# Mutations in a minibinder against a DUF3616 domain-containing protein

The target is a bacterial DUF3616 domain-containing protein.

Target sequence: MNDAGADTPGGRDNETTVPAETAVARRQVKLELASKEHLRHVDDPLHEDISAVAKAGNSLFLACDETATVERVVRLDDDRFGNHRSFSLGDIFDLPAGPEGEMDIEGLATDSGYLWIVGSHSLKRTKPKREKKDASDALDRMTEIEREPNRYFLGRVPLLEESPGLYAPVREAGGRRAASLKLSRRKSILIEWLHDDPHLAPFFDIPSKENGFDIEGIAVKENRVWLGLRGPVFRGHGVILELELKEKSEGVLKARRIDGERRYRKHFFDTRGLGIRDLRRDGQDMLMLIGPTMALDGHCHVLRWLDATAHATSGVVHADRVEDLFELEYGLDRDHPEGIETWREGGRTMLLVVHDAPAEHRLDKGDFALWADLVDVPPRPRG

Starting binder sequence: MKEILDELEKADKDLKKVLEKVEKMYEEGELTEEDFKELKRYFRNEINDVEMEIDEFEDKYFDD

In silico complex, binder last:
């Protein structure tokens, strides 16, 4: 994969690369989001709108971008997850727009007995409607930008093991306590730490699908938190923000100063103009799902950032530390990869891939279910 | 600059006293569950705003 240009002075831009192969699913798993009673009361079908995934034992946690809930399914056999249960984050946190306010959960991660949850921290432009409106009304609506306070959430909840491999998010368990960054209807402490950053500042008032600020990935190791940005993309470079969080007071997280006076590190990657759509730690490495930043169809890839957890310096990550593992198909208006999670089976590492707007063949409406792909993950380069 | 921080901390304490009053009124049956939830959310938001102002002020003028 990497070429012999590693000792070329002046950088890696002249490196010869071979295009990544398109991944072929080894098999599929069925995610059954049907307590039928629960779905009869839900306006939007959960199985068609999944934005995030994270694993804890035999439990799989999912989220959609419209609710302030996390959804648990449990492994029933080799190819199926079911026994769906929904958990309201409003039962754990005092969300600024209340438990029914849109949270736009775009990232989930599990680590050290916690489920971590991140909203997009993004603005959205009002979509023009094609119904009975004159052209003047449509133009006026395109000037409107929506801010939803719950979208600015970043926090964690303890996972309680209810039985072997079955986990539930709770307010407190075994000395662990739910905690979040400070957030109000008007302000996010994370945004306040970032707002004067010379790279990011121009993008906080720009909607997400117009290359504005938008978090769509999270990875965690103990108190270190990596946030993957769908936007902004800088001259073909995607961004990961890294925080080191501590509990300042009961239930309140605060970032340490880890880069001079900054409470964050910035890692830039040549993603060829693609934004980061999910992050997943794989041991010491970081898997990065990259894809279109705007409302366009395009290529999706999975990258491996080698030894990411040992990297502690802001800057552009050298190309020799990043592998392009494979491309994932990205359907026209359908079948958008949005969530990745590691899957280990018989010494083999695979990647679970969950799609937003699934193609019809991925849907089982009778079971309120979604078929996700398992693809092989190439091994780390031989050391 | 300490005087400004002291006033922010006083505002924080005063808002928390109001929230305690709201909680007491609910315990004594003076509020519906819906009114309690709405008032709690309102004052929690105001407290969080003030506490973020405190954090930002400390970051700018007092190394913490």

All structures and binding outcomes here are computational predictions, and none has been measured.

Step 1. M52->I is predicted to be better than the starting design and becomes the reference, the design on which further mutations are made. In the binder's second helix, M52 lies against target K182, L183, S184, K187, S188 and I189. Isoleucine keeps all but S184 and S188. Nearby, binder D55 gains a salt bridge to target K182, while binder N48 loses contact with that lysine. The shorter, branched side chain may fit this surface more snugly than flexible methionine.

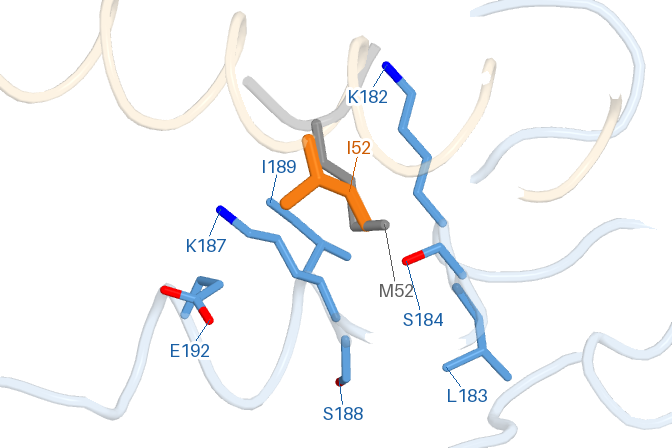
M52->I beside target K182, L183, K187 and I189, with the old side chain in gray, the new one in orange and target residues in blue. Throughout, dashed lines are the polar contacts of just the one model drawn; the text follows the consensus of the predictions, so the two can differ.

Step 2. A computed assessment of R41->A suggests that it hurts binding. Binder R41, in the second helix, rests against G98 in a target loop, whereas alanine makes no lasting contact. A methyl group is probably too short to reach the loop. The reference is unchanged.

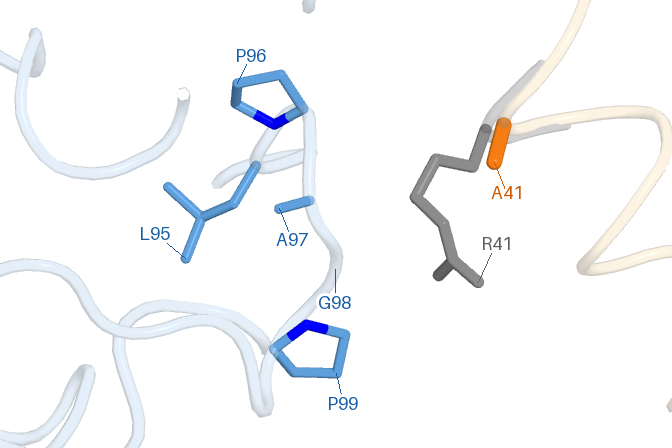
R41->A beside target L95, P96, A97, G98 and P99.

Step 3. Computationally, the binder carrying R41->T + D59->E binds unfavorably compared with the reference. Threonine only grazes target L95, P96 and G98, and binder E46 loses its salt bridge to target R186. Farther along the same helix, E59 preserves the salt bridges that D59 makes to target R257 and R263. Reduced packing at position 41 would agree with step 2, but the effects of the two mutations cannot be separated. Neither is kept.

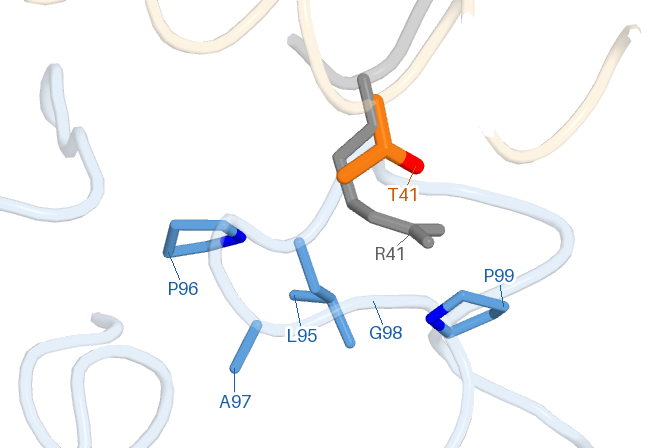
R41->T with target residues L95 through P99.

Step 4. K24->E + E56->I in the binder produces tighter predicted binding than the reference, and both mutations are carried forward. Binder E56, in the second helix, forms a salt bridge with target K187 but also lies against the like-charged target E192. Isoleucine contacts target I189 and E192, and K187 now pairs with binder D49. This plausibly removes a repulsion and adds nonpolar packing while leaving the lysine a partner. Position 24, in the first helix, has no persistent target contact with either side chain, although a contribution from it cannot be excluded.

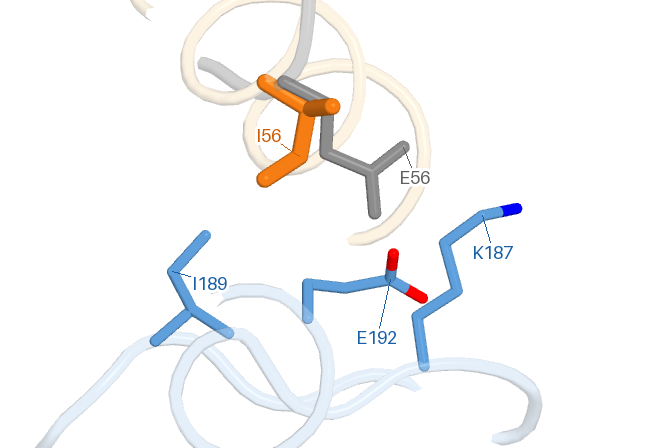
E56->I beside target K187, I189 and E192.

Step 5. In the presence of D49->Q + D59->L, modelled binding appears greatly diminished. Binder D49, in the second helix, hydrogen-bonds to target S184 and forms salt bridges with R186 and K187. Neutral glutamine keeps the hydrogen bond and touches both basic residues, but cannot pair with their charges. L59 gives up the salt bridges to target R257 and R263, only brushing them and W193, and binder E53 loses its hold on target K187. The loss of charge pairing across this basic surface is the likely cause, though each mutation's share is unknown. The reference stands.

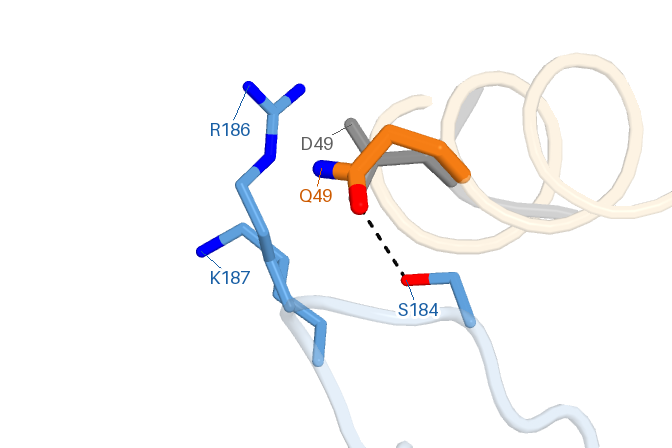
D49->Q beside target S184, R186 and K187.

Step 6. For K40->R + R44->L, the prediction is better binding, and this design becomes the reference. Both positions lie in the second helix near target D94. Beforehand, binder R44 makes the salt bridge to D94 and K40 scarcely reaches it. Afterwards, R40 supplies the salt bridge and L44 rests against the same aspartate. The pair seems to preserve the charge interaction while adding packing, and neither mutation can be credited alone.

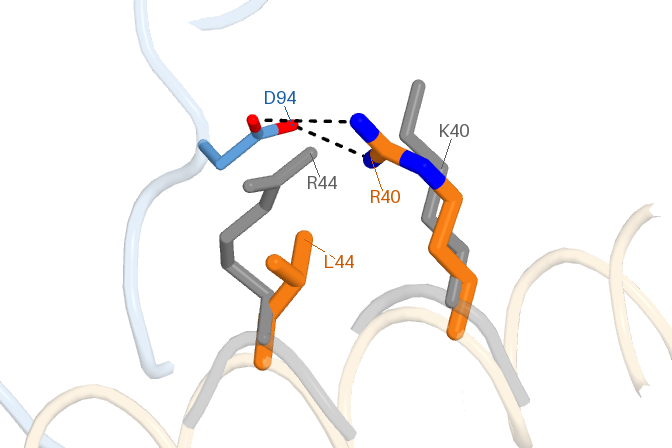
K40->R + R44->L beside target D94.

Step 7. A computed assessment of N45->W + I52->S suggests that it hurts binding severely. Binder N45, in the second helix, hydrogen-bonds to the backbone of target P96 and R185, linking two loops. Tryptophan spreads over target D94 to P96 and L183 to R185 but makes neither bond. Serine at position 52 gives up the isoleucine's packing and only skims target K182 and S184. The surroundings also shift: binder R41, E46 and D49 gain polar contacts, while the links from binder R40, R41 and N48 to target D94, G98 and L183, respectively, disappear. The new contacts apparently do not compensate, and both mutations are dropped.

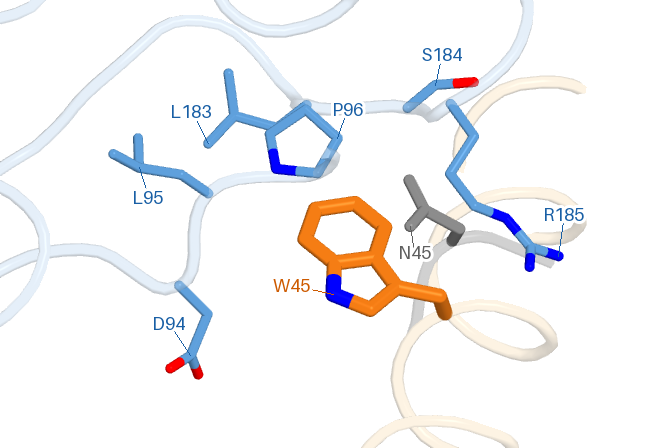
N45->W with target D94 to P96 and L183 to R185.

Step 8. Computationally, the binder carrying E34->K binds comparably to the reference. Position 34 belongs to the second helix, but neither glutamate nor lysine there engages the target steadily, which probably explains why the charge reversal is tolerated. The reference keeps E34.

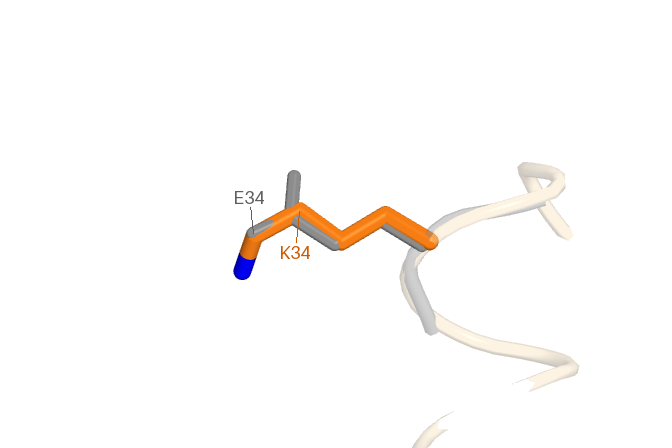
E34->K, with no target residue near enough to be drawn.

Step 9. I56->M in the binder produces predicted binding equivalent to that of the reference. Methionine retains the contacts with target I189 and E192 and also reaches W193, while binder D49 loses its salt bridge to target K187. The gain and loss may offset each other, and either nonpolar side chain seems to suit the site. I56 is retained.

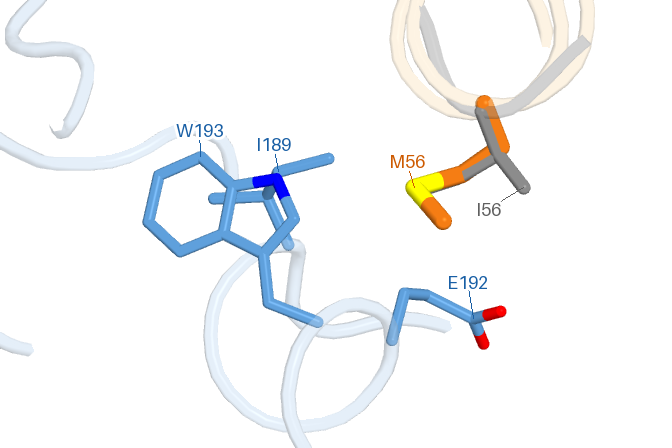
I56->M beside target I189, E192 and W193.

Step 10. In the presence of R41->L, modelled binding appears unaffected. Leucine exchanges the arginine's contact with target G98 for one with P96. Together with the alanine and threonine variants, this suggests that binder position 41 needs enough length to lie against the loop and does not need a positive charge. R41 stays in the reference.

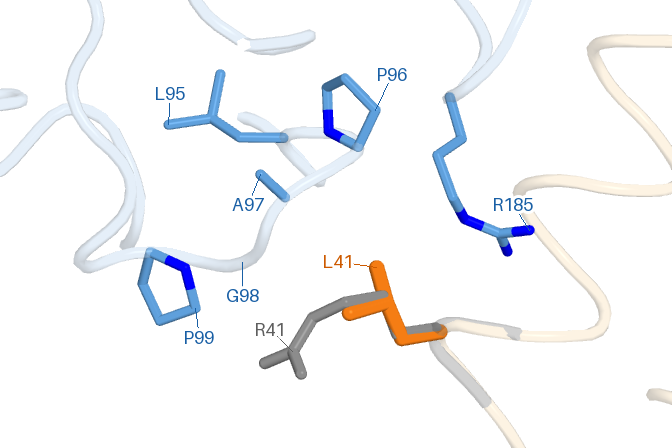
R41->L with target L95 through P99 and R185.

Step 11. For I52->L, the prediction is worse binding. Leucine touches the same target residues as isoleucine (K182, L183, K187 and I189), so its own contacts do not explain the result. Its neighbors change, however: binder D49 loses its packing and salt bridge with target K187, and binder I56 no longer meets target I189. Isoleucine, which branches closer to the backbone, may support this arrangement better than leucine does. The mutation is not kept.

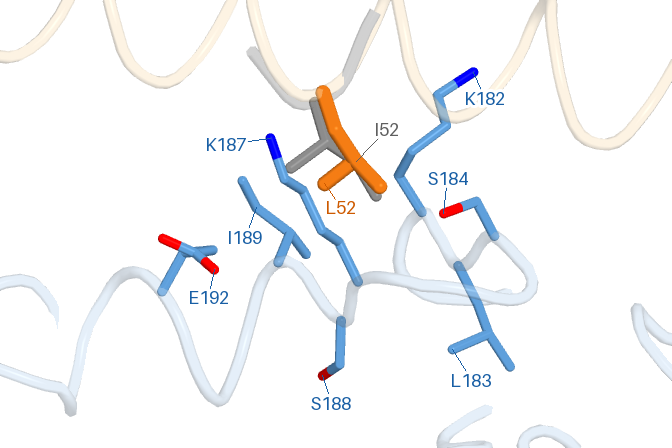
I52->L beside target K182, L183, K187 and I189.

Step 12. A computed assessment of N45->S + E46->T suggests that it hurts binding. Serine keeps the hydrogen bond to the backbone of target R185 but loses the one to P96, along with the asparagine's packing. Threonine, next along the helix, forfeits the salt bridge to target R186 and makes only marginal contact with R185. Binder D49 also loses its salt bridge to target K187. Shorter reach and lost charge could both contribute, and the reference is unchanged.

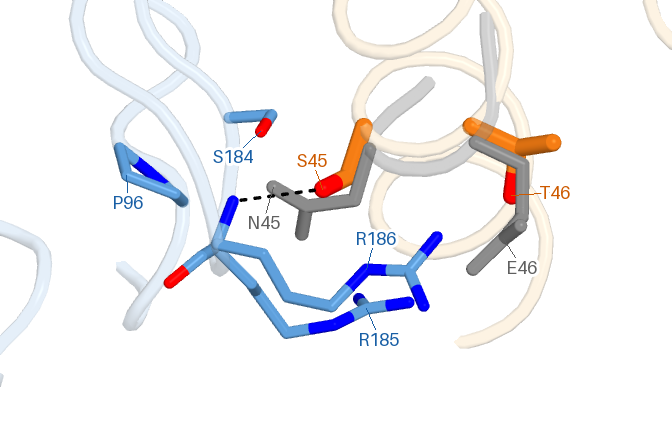
N45->S + E46->T beside target P96, S184, R185 and R186.

Step 13. Computationally, the binder carrying L44->Y + I52->W binds very unfavorably compared with the reference. In the reference, binder L44 meets target D94, and I52 sits among target K182, L183, K187 and I189. The variant cannot be placed reliably on the target, so its contacts offer no explanation. The aromatic rings may be too bulky at one or both sites. Neither is adopted.

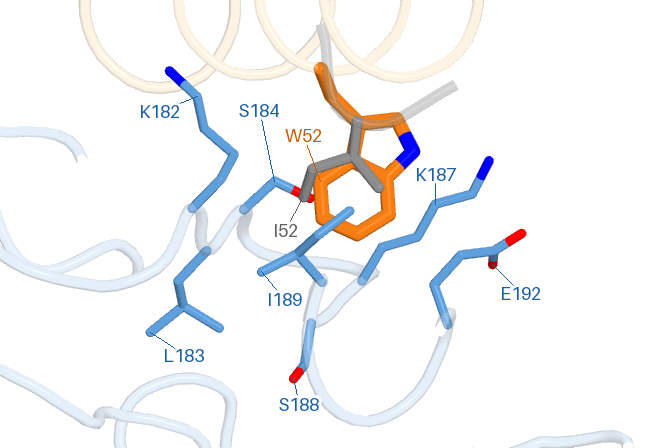
I52->W with target K182 to S184, K187 to I189 and E192.

Step 14. M1->H + E30->K in the binder produces about the same predicted binding as the reference. Both positions lie outside the helices, one at the N-terminus and one in the connecting loop. Neither holds a target contact before or after mutation, consistent with the neutral outcome. The pair is not carried forward.

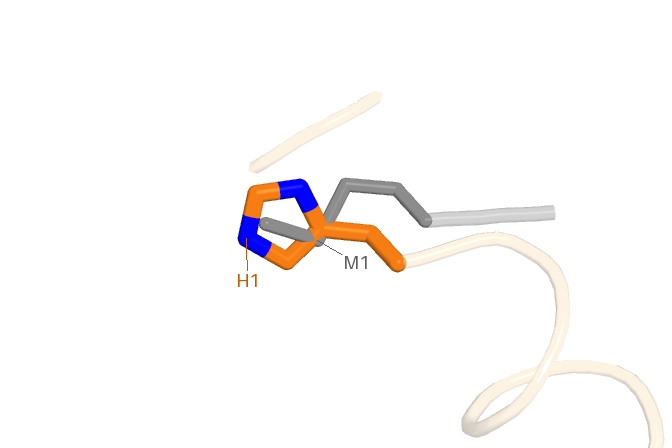
M1->H, with no target residue close enough to appear.

Step 15. In the presence of N48->F + I52->W, modelled binding appears sharply diminished. Binder N48, one helical turn from I52, hydrogen-bonds to the backbone of target L183 and lies against S184. A phenylalanine side chain cannot form that bond, but the modelled complex is too uncertain to show new contacts. Tryptophan at position 52 is shared with step 13, which points to crowding there, although it is not tested alone. The reference is retained.

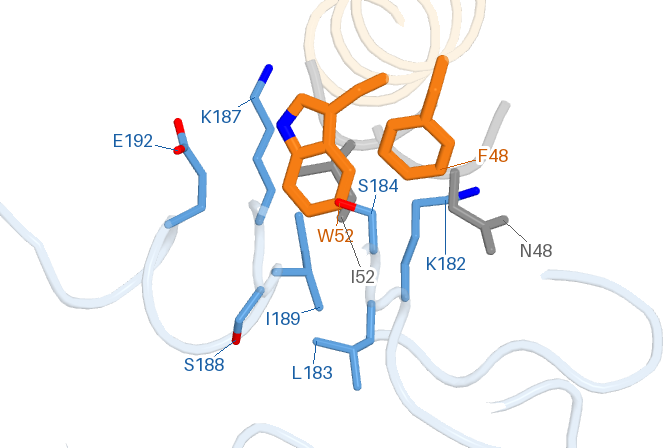
N48->F + I52->W with target K182, L183, S184, K187 and I189.

Step 16. For N45->E, the prediction is far worse binding. Glutamate touches target P96 and S184 and keeps the hydrogen bond to the R185 backbone, but the bond to the P96 backbone is gone. Binder R41, D49 and I52 also lose packing against target G98, K187 and I189, respectively. Asparagine's amide can both donate and accept hydrogen bonds, whereas a carboxylate only accepts them. The tryptophan and serine variants also lack the P96 bond, which supports the inference that bonding to both loops matters. N45 is kept.

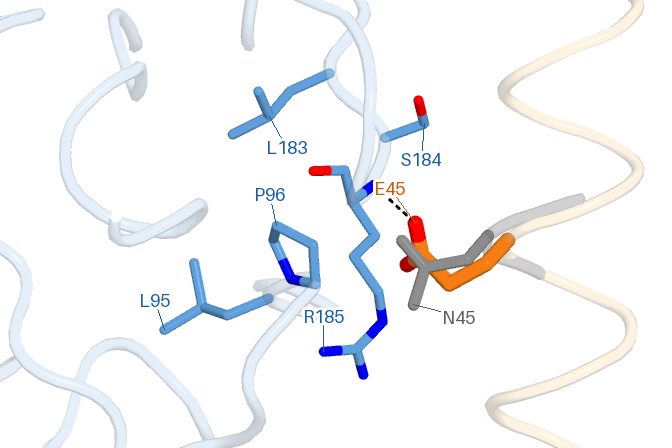
N45->E beside target L95, P96, L183, S184 and R185.

The best design is the one from step 6, which carries K24->E + K40->R + R44->L + M52->I + E56->I. It is predicted to bind far better than the starting design, and its interface is modelled with confidence.

Final binder sequence: MKEILDELEKADKDLKKVLEKVEEMYEEGELTEEDFKELRRYFLNEINDVEIEIDIFEDKYFDD

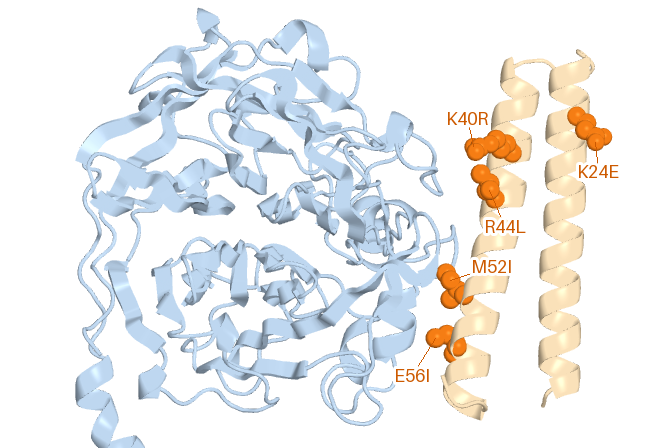
The final complex, with the target in pale blue, the binder in pale orange and the side chains that differ from the start as orange spheres.

The predictions favor a binder that presents one helix to the target's loops, with acidic side chains facing the basic residues. Binder E46, D49 and E53 pair with target R186 and K187, and binder D55 with target K182 and K248. Binder D59 and the terminal D64 engage the cluster of target K254, R257 and R263. Among these charges, the predictions prefer isoleucine at binder position 52 and a nonpolar residue, isoleucine or methionine, at position 56 beside target I189 and E192.

Earlier in the helix, they favor asparagine at position 45 to link the backbones of target P96 and R185, with binder N48 adding a bond to target L183. Arginine or leucine serves at position 41, and binder R40 with L44 suits target D94. The changes to avoid are a short side chain at 41, replacement of N45 and even the conservative swap to leucine at 52. On the less direct evidence of paired mutations, the predictions also disfavor serine or tryptophan at 52, an acid at 56 and removal of the charges at 49 and 59 together.